Researcher: An arginine on one of the target's strands faces a pair of antibody glutamates. The target is an alpha-D-phosphohexomutase C-terminal domain-containing protein from Rhabditida, and the binder is an Fv.

Target: MANYLASQNLNMKKQLFNIYNKYGFHLIRNSYWTVPENNVTKKLFNNLRENGKYPVNIDGNNCEEKYVVKHVRDLNTGFDSSQPNNKAILPLSTTSDMITFTLASGSLVTLRASGTEPKIKYYIELQTEPGKTENDLEQVENELNQLENNVVQTLLQPEKYGLISR

Starting design: VH: QVQLQESGPGLVKPSETLSLTCTVSGYSITRLYSWNWIRQPFGKGLEWMGYINSKGNILFNPSLKNRVTISRDTSKNQFSLKLSSVTAADTAVYYCARLGEIKMIDYWGQGTTVTVSS VL: DIQMTQSPSSLSASVGDRVTITCRASQDINDALNWYQQKPGKAPKLLIYYAEELQSGVPSRFSGSGSGTDYTFTISSLQPEDIATYFCQQGNNYPLTFGGGTKLEIK

The predicted pose of the binder on its target:
């Protein structure tokens, strides 16, 4: 029994890392910060929009290529830099703020607010180059943690807006 | 406006390769999002099989053990599934689908039934 | 793999009843939970995304709630056209995984 269960677990783990080696790691990080007052959410999202001039990077002054913003999609305003004339084809949402940034690395960052909860939620998908193995897992996890920190410090700015950590 | 349509043989013999194509209209598969295959064995739940994203990067469900190949033909706005070494357990309805940035599936094809039988 | 446990597996209710379906994830999925409706012989249709957001064109009698590992789908007043199987799906980790489904019938 134990050898059979261990063998199956090792086989699944081996297949997962083979997939990551061939196609790169694809890791997701979701979390949120609590908003102290309802008007803070609108101020935060309006500041990100800056009358159509969205952030161009998410690493502050470091200007690393992998944190450069390549595309922006804003469901609330209809701005979509991946489309002709920067206009979305998909249905827009006027009840929830949601902006998706595509980074030069291929990583995705989505910020979202709800009308029912005092939270600003974020969704990060880190995508790495092919060729990494299980030995690279700690480094990839560190990269995900750094990307999350950049999202929090650059886009959410919790000290500026008085956000409360999860 | 966005529509996905599966096509391919409905009957496949055991040990052969299941091959399906999804034709997408109303949105370019190279712009954004991930383009997925999902299956539903009769009377059972849904199983995510994998995707090809707008950049051509691929990810599979490890439960399918190297049997899955996903590819695309960007000139026809199509993406395809191959599942090798099929058995009766692979008999299912197969859906192609679009996966959004927060990992919800907002557009589904109508589905195509594939039966694995001698 | 994140396992999604959906209950009940089947349910009968009368028109006008409040219907509640639950999903439990084997670990925290950070609100990345979606709900689908599948009518007999049809593909699934997205109703609720990210735990609570109503998809465009979906009637307001449908709602979702929950956080962490526990999520709830509610139909506030059941209608005849709501006969379907309902599925939850988590989007927090690959592979994406679905609940086993709840078959809803009307008495």
């Amino acid at each position: 029994m134990a050898n059979y269960l261990a063998s199956q677990n090792l086989n699944m783990k081996k297949q997962l890392f083979n997939i990551y080696n061939k196609y790169g790691f694809h890791l997701i990080r979701n979390s949120y910060w609590t908003v102290p007052e309802n008007n803070v959410t609108k101020k935060l999202f309006n500041n990100l929009r800056e009358n159509g001039k969205y952030p161009v990077n998410i690493d502050g002054n470091n200007c690393e290529e992998k944190y450069v913003v390549k595309h922006v999609r804003d469901l609330n305003t209809g701005f979509d830099s991946s489309q002709p004339n920067n206009k979305a084809i998909l249905p827009l949402s006027t009840t929830s703020d949601m902006i998706t940034f595509t980074l030069a690395s291929g990583s995705l960052v989505t910020l979202r607010a709800s009308g029912t909860e005092p939270k600003i939620k974020y969704y990060i998908e880190l995508q790495t180059e092919p060729g990494k193995t299980e030995n690279d897992l700690e480094q990839v996890e560190n990269e995900l943690n750094q990307l999350e920190n950049n999202v929090v410090q650059t886009l959410l700015q919790p000290e500026k807006y008085g956000l409360i950590s999860r | 406006q966005v529509q996905l349509q599966e096509s391919g043989p409905g009957l496949v013999k055991p040990s052969e390769t299941l091959s399906l194509t999804c034709t997408v209209s109303g949105y370019s598969i190279t712009r954004l999002y991930s383009w997925n295959w999902i299956r539903q064995p009769f009377g059972k739940g849904l199983e995510w099989m994998g995707y090809i994203n707008s950049k051509g990067n691929i990810l599979f469900n490890p439960s399918l053990k190297n049997r899955v190949t996903i590819s695309r033909d960007t000139s026809k706005n199509q993406f395809s599934l191959k599942l090798s070494s099929v058995t009766a357990a692979d008999t299912a309805v197969y859906y192609c689908a679009r996966l959004g940035e927060i990992k919800m599936i907002d557009y589904w094809g109508q589905g195509t039934t594939v039966t694995v039988s001698s | 793999d994140i396992q999604m446990t959906q209950s009940p597996s089947s349910l009968s209710a009368s028109v006008g009843d409040r219907v509640t379906i639950t999903c439990r994830a084997s670990q925290d999925i950070n609100d990345a939970l979606n709900w689908y409706q599948q009518k007999p012989g049809k593909a699934p249709k997205l109703l609720i995304y990210y735990a609570e957001e109503l998809q465009s064109g979906v009637p307001s009698r449908f709602s979702g709630s929950g956080s962490g590992t526990d999520y709830t789908f509610t139909i506030s007043s059941l209608q005849p056209e709501d006969i379907a199987t309902y599925f939850c799906q988590q989007g927090n980790n690959y592979p994406l995984t679905f609940g086993g489904g709840t078959k809803l019938e009307i008495k």

Modeller: That arginine is Arg112. Target residues go unprefixed, while H: and L: mark the antibody's heavy and light chains, each numbered sequentially. All structures and binding effects here are computed, not measured, and may be mistaken.

Researcher: Which way does predicted binding move with H:Arg31Ser + H:Asn57Arg + L:Glu53Lys?

Modeller: Sharply downward, with no reliable pose. H:Arg31 lies against Gln83, H:Asn57 grazes Gln127, and L:Glu53 in CDR-L2 forms a salt bridge with Arg112. Reversing that charge may cause repulsion, though no mutation is isolated.

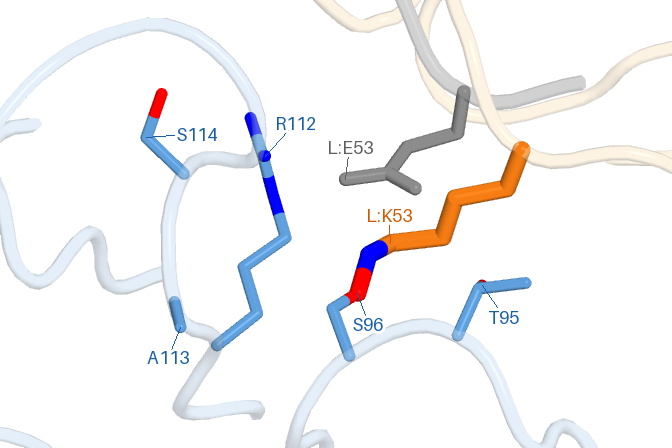
L:Glu53Lys near Arg112 and Ser114, with the old side chain gray, the new one orange and target residues blue. Throughout, dashed lines are the polar contacts of just the one model drawn; the description keeps to bonds found in a majority of the models.

Researcher: In what direction, if any, would H:Tyr51Glu + H:Lys103Phe + L:Glu52Tyr move modelled binding?

Modeller: Far downward, without a dependable pose. The mutations remove H:Tyr51's hydrogen bond to His26, H:Lys103's salt bridge to Glu125, and L:Glu52's bridges to Arg112 and Lys121. Any of these could contribute.

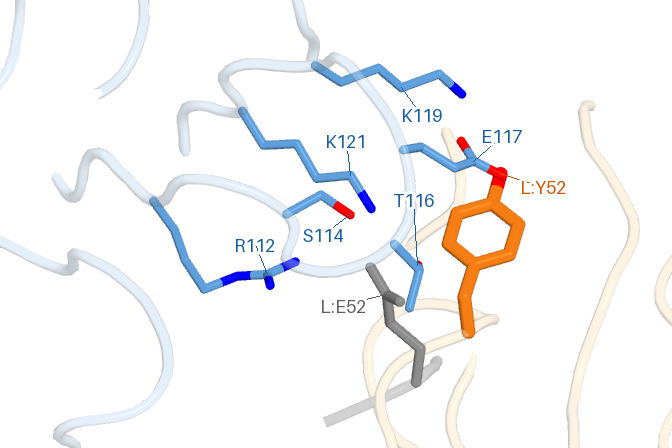
L:Glu52Tyr near Arg112 and Lys121.

Researcher: Is predicted binding impaired by H:Lys55Tyr + H:Phe60Tyr?

Modeller: No, it's preserved. In CDR-H2, H:Tyr55 trades a like-charge approach to Lys70 for contact with Thr102 and Gly106, and H:Tyr60 meets Tyr23 as phenylalanine does. Neither is kept.

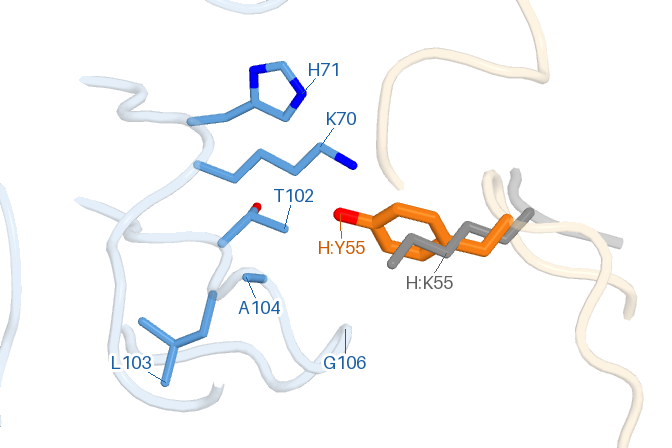
H:Lys55Tyr near Lys70, Thr102 and Gly106.

Researcher: Is expected binding increased, decreased or unchanged with L:Glu53Asp + L:Asn92Leu?

Modeller: Greatly decreased, and the pose is uncertain. Aspartate keeps the charge but may not reach Arg112, while leucine's side chain cannot reproduce the hydrogen bond from L:Asn92 in CDR-L3 to Asn30.

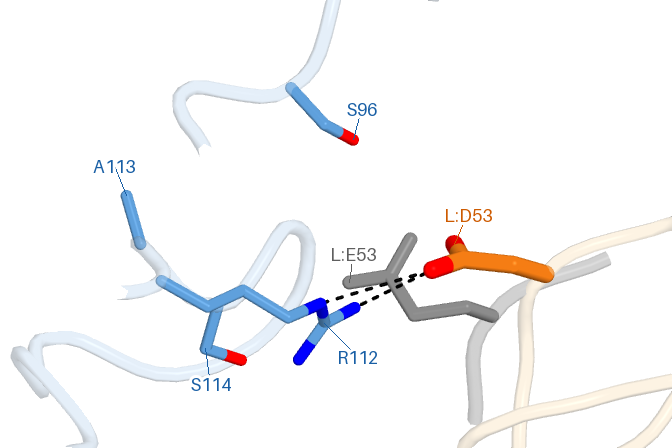
L:Glu53Asp near Arg112 and Ser114.

Researcher: With only L:Asp28Gln + L:Ala32Pro changed, would predicted binding stay the same?

Modeller: No, it would decrease. Neutral L:Gln28 loses the salt bridge to Arg166 and finds no lasting partner. L:Pro32 skims Asn30 as alanine does, but might strain CDR-L1.

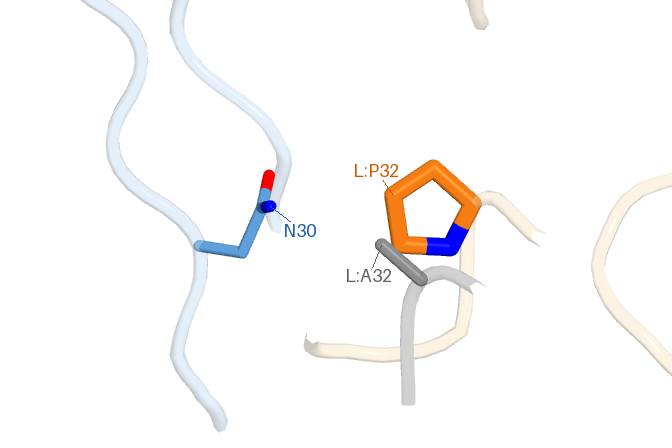
L:Ala32Pro beside the target's Asn30.

Researcher: Does H:Ile102Asp + L:Tyr94Leu retain, exceed or fall short of the starting design's modelled binding?

Modeller: It falls far short, with no trustworthy pose. H:Ile102 in CDR-H3 nestles against Met98, Thr110 and Tyr123, where burying a charge is probably costly. L:Tyr94 covers His26 and Ile28 and hydrogen-bonds to Glu125, a bond leucine cannot make.

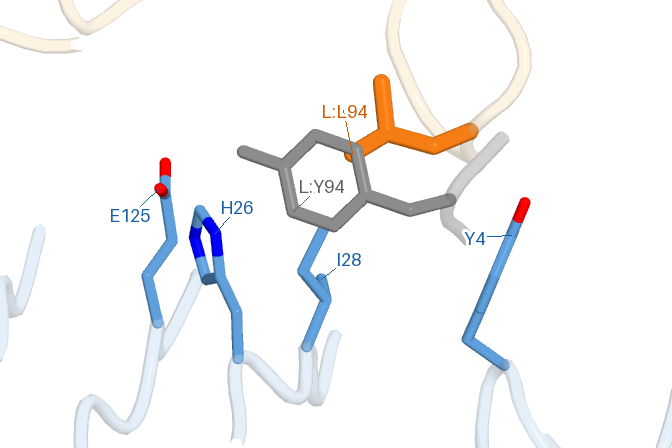
L:Tyr94Leu near His26, Ile28 and Glu125.

Researcher: Which way does predicted binding go with H:Arg31Ser + L:Glu52Asp?

Modeller: Upward, making this the best design so far. H:Ser31 hydrogen-bonds to Gln83, which the arginine only leans against. The shorter L:Asp52 keeps the Lys121 salt bridge but gives up Arg112, Ser114 and Thr116. Those losses leave the gain hard to explain from contacts alone.

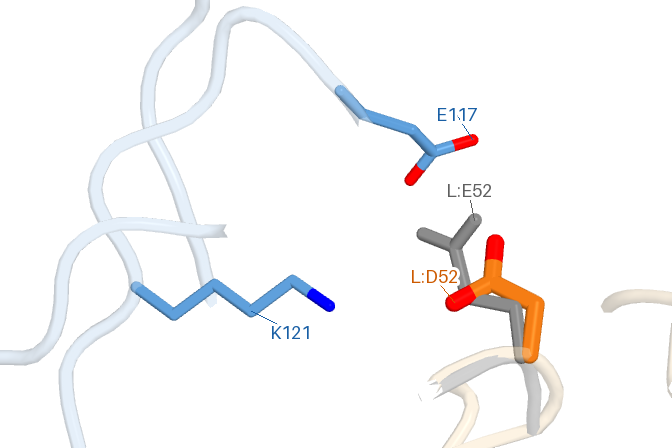
L:Glu52Asp near Glu117 and Lys121, with the designs superimposed.

Researcher: Where, if anywhere, would H:Gly26Ser + H:Ile58Leu + L:Asn92His move computed binding?

Modeller: Nowhere much, so they aren't kept. H:Ser26 stays peripheral near Leu90, and H:Leu58 preserves the hydrophobic contact with Tyr23. L:His92 hydrogen-bonds to Asn30, which the asparagine only brushes in the best design so far.

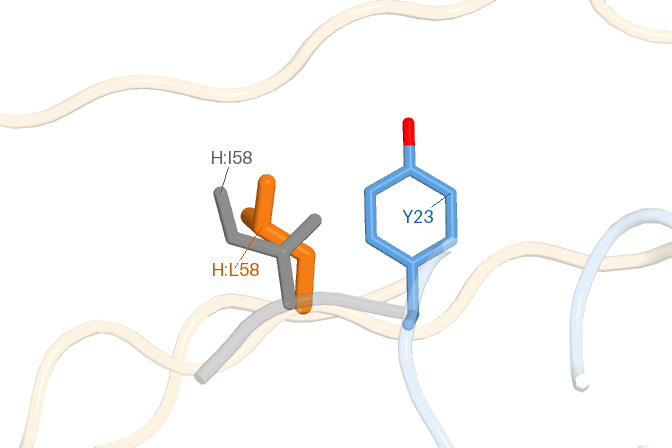
H:Ile58Leu beside Tyr23.

Researcher: Does H:Ile58Thr + H:Leu59Asn + H:Glu101Ser impair predicted binding?

Modeller: Yes, severely, and no convincing pose emerges. H:Ile58 and H:Leu59 supply hydrophobic surface to Tyr23, Tyr20 and His26, while H:Glu101 bridges to Arg73 and hydrogen-bonds to Thr100. Both patches change together, so the cause is unresolved.

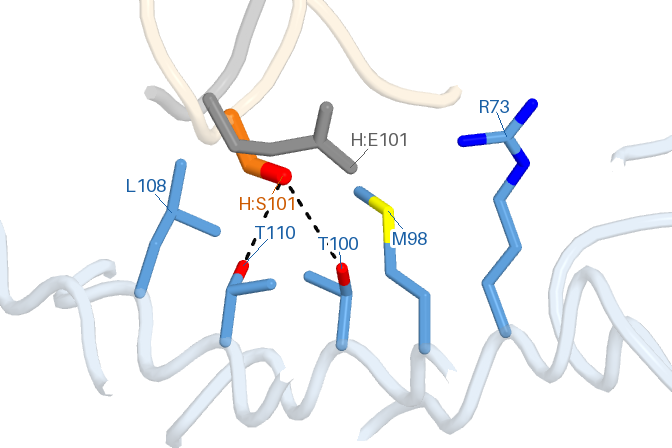
H:Glu101Ser near Arg73 and Thr100.

Researcher: How would you classify the modelled effect of H:Leu32Tyr + H:Tyr33Phe + L:Asn93Ser?

Modeller: Binding is essentially unchanged, and none is kept. In CDR-H1, H:Tyr32 adds Thr100 to its Arg73 contact, while H:Phe33 rests against Arg73 without the former hydrogen bond. These may offset each other. L:Ser93 remains marginal at Ile28.

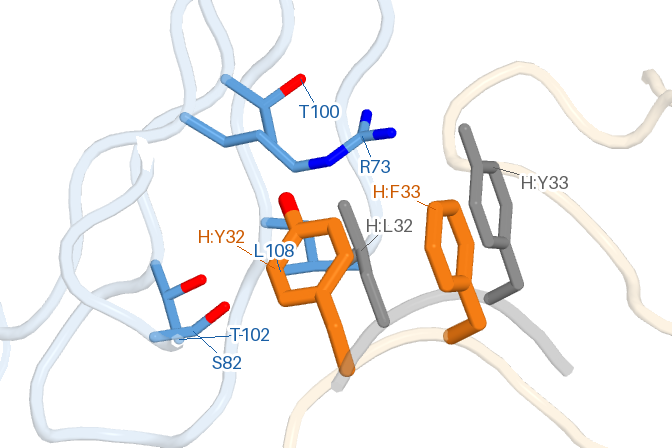
H:Leu32Tyr and H:Tyr33Phe near Arg73 and Thr100.

Researcher: If H:Ile29Arg + H:Leu59Asn + H:Phe60Ile were the only difference, would expected binding hold steady?

Modeller: No, it would increase, and all three carry forward. H:Arg29 just reaches Gln83, where isoleucine has no stable contact. H:Asn59 keeps His26 but loses Tyr20, and H:Ile60 touches Ile19 as well as Tyr23. Framework H:Lys65 also meets Gln15. A better fit against the target's helix is plausible.

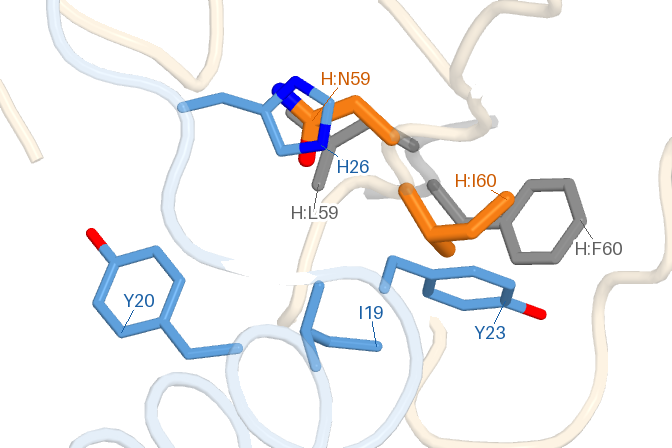
H:Leu59Asn and H:Phe60Ile near Ile19, Tyr20, Tyr23 and His26.

Researcher: Is H:Leu32Gly + H:Glu101Gly + H:Lys103Ser predicted to match, exceed or fall short of the best design so far?

Modeller: It exceeds it and takes its place. The salt bridges from H:Glu101 to Arg73 and H:Lys103 to Glu125 disappear. Instead, the backbones of H:Gly32 and H:Ser31 hydrogen-bond to Arg73, H:Gly101's backbone bonds to Thr110, and H:Ser103 bonds to Tyr123. Smaller residues probably let the loops settle closer to the strands.

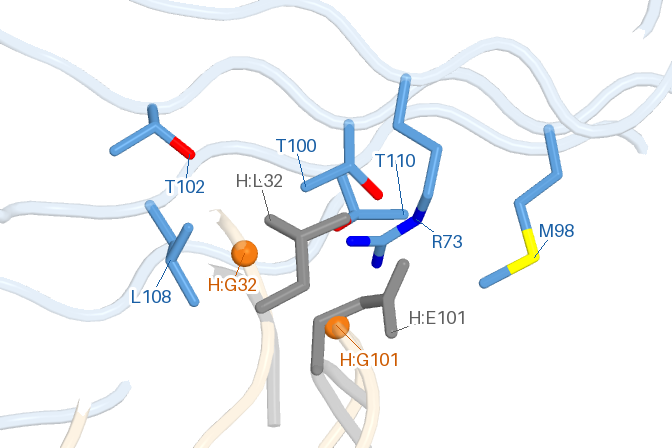
H:Glu101Gly and H:Leu32Gly near Arg73, Thr100 and Thr110.

Researcher: Which direction does modelled binding take with H:Ser31Arg + H:Ile58Thr + H:Gly101Ser?

Modeller: Steeply downward. H:Arg31 loses serine's contacts with His71, Arg73 and Thr102, perhaps through bulk and charge. H:Thr58 still touches Tyr23, and H:Ser101 even adds a hydrogen bond to Thr100, so the lost contacts point toward H:Arg31 without isolating it.

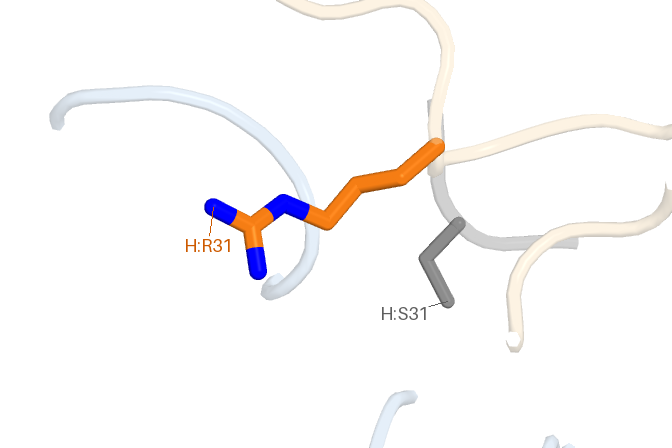
H:Ser31Arg with the designs superimposed and no target residue near enough to draw.

Researcher: In what direction, if any, would H:Tyr27Phe + H:Tyr51His + L:Tyr50Gln shift predicted binding?

Modeller: It stays put, and they are left behind. H:His51 loses hydrogen bonds to His26, Glu125 and Gln127, and L:Gln50 keeps Arg112 but releases Asn30 and Lys121. Closer contact between H:Phe27 and Ile89, plus a salt bridge from L:Asp31 to Lys121, may compensate.

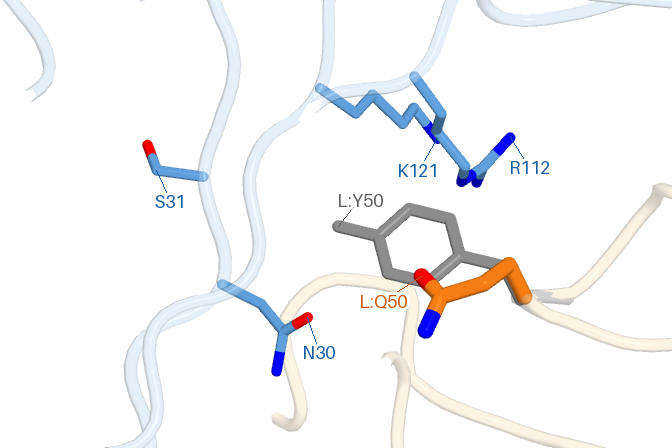
L:Tyr50Gln near the target's Asn30, Arg112 and Lys121.

Researcher: Is expected binding impaired by H:Ile58Thr + L:Gly91Thr + L:Asn92Leu?

Modeller: Yes, heavily, leaving no reliable pose. Threonine offers Tyr23 less hydrophobic surface, L:Thr91 may crowd the space by Ile28, Asn30 and Tyr123, and L:Leu92 removes the hydrogen-bonding partner for Asn30.

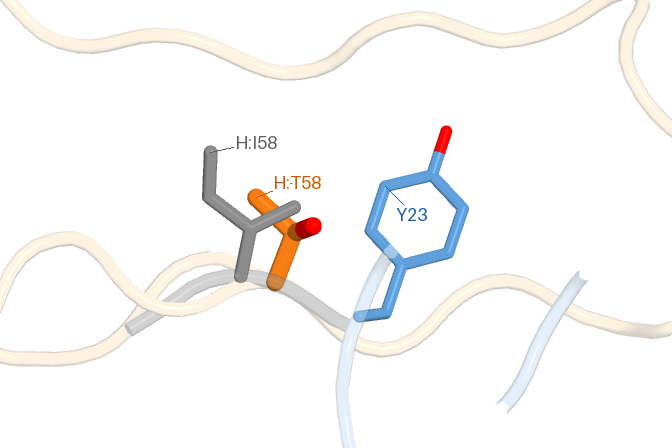
H:Ile58Thr beside Tyr23.

Researcher: Would you class predicted binding with H:Tyr51Lys + H:Ile102Leu + H:Ser103Gln as increased, decreased or unchanged?

Modeller: Strongly decreased. H:Lys51 and H:Gln103 both engage Glu125, but the tyrosine's contacts with His26 and Gln127 vanish. H:Leu102 loses Met98 and Thr110, and H:Gly101 loses its backbone bond. New polar contacts apparently cannot replace the close fit of CDR-H3.

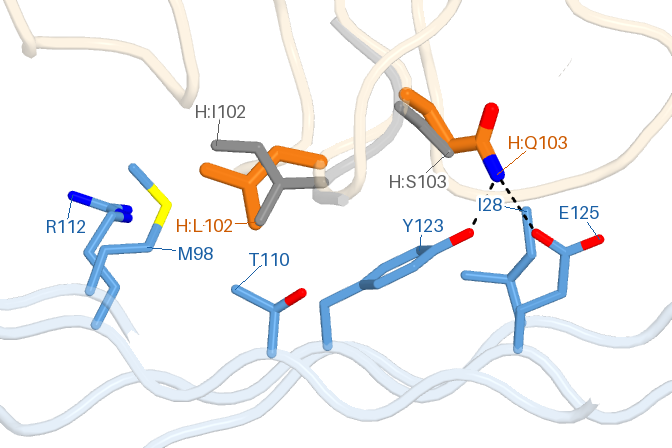
H:Ile102Leu and H:Ser103Gln near Met98, Thr110, Tyr123 and Glu125.

Researcher: Would H:Tyr33Gly + H:Ile58Tyr + L:Glu53Tyr leave computed binding the same?

Modeller: No, it would drop greatly, with the pose in doubt. Glycine removes the ring and hydroxyl that meet Arg73, and H:Tyr58 may be too bulky beside Tyr23. L:Tyr53 cannot form glutamate's salt bridges to Arg112 and Lys121.

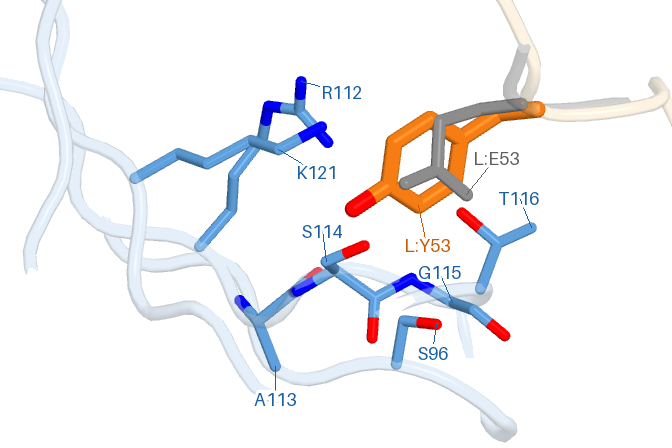
L:Glu53Tyr near Arg112, Ser114 and Lys121, with the designs superimposed.

Researcher: Which design is best overall?

Modeller: The one carrying H:Ile29Arg + H:Arg31Ser + H:Leu32Gly + H:Leu59Asn + H:Phe60Ile + H:Glu101Gly + H:Lys103Ser + L:Glu52Asp. Its predicted binding is far better than the start's, with a confidently modelled interface.

Final design: VH: QVQLQESGPGLVKPSETLSLTCTVSGYSRTSGYSWNWIRQPFGKGLEWMGYINSKGNININPSLKNRVTISRDTSKNQFSLKLSSVTAADTAVYYCARLGGISMIDYWGQGTTVTVSS VL: DIQMTQSPSSLSASVGDRVTITCRASQDINDALNWYQQKPGKAPKLLIYYADELQSGVPSRFSGSGSGTDYTFTISSLQPEDIATYFCQQGNNYPLTFGGGTKLEIK

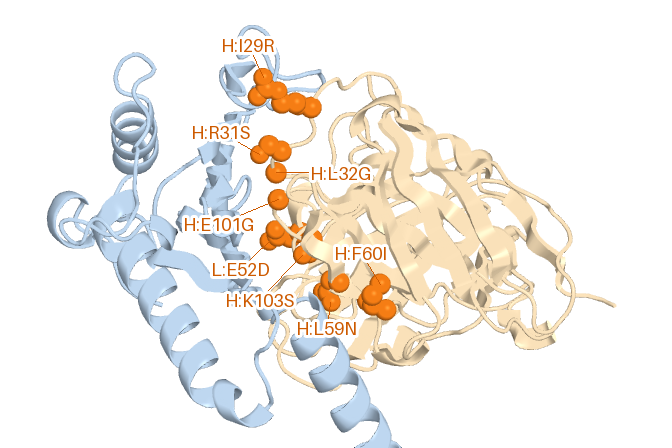
The final complex, with the target pale blue, the binder pale orange and side chains that differ from the start as orange spheres.

Researcher: What does this target want from a binder?

Modeller: The predictions favor small residues at H:31, H:32, H:101 and H:103, close against the strands around Arg73, Thr110 and Tyr123, with an aromatic ring at H:33 and isoleucine at H:102. They favor branched hydrophobic side chains at H:58 and H:60 against Tyr23 and Ile19. Glutamate at L:53 suits Arg112 and Lys121, a hydrogen-bonding side chain at L:92 suits Asn30, and tyrosine at L:94 suits His26, Ile28 and Glu125.

They disfavor variants that replace L:Glu53 or H:Ile102, put a charge at H:51, put threonine or tyrosine at H:58, or put leucine at L:92. Because mutations always come in groups, each single-position preference remains an inference.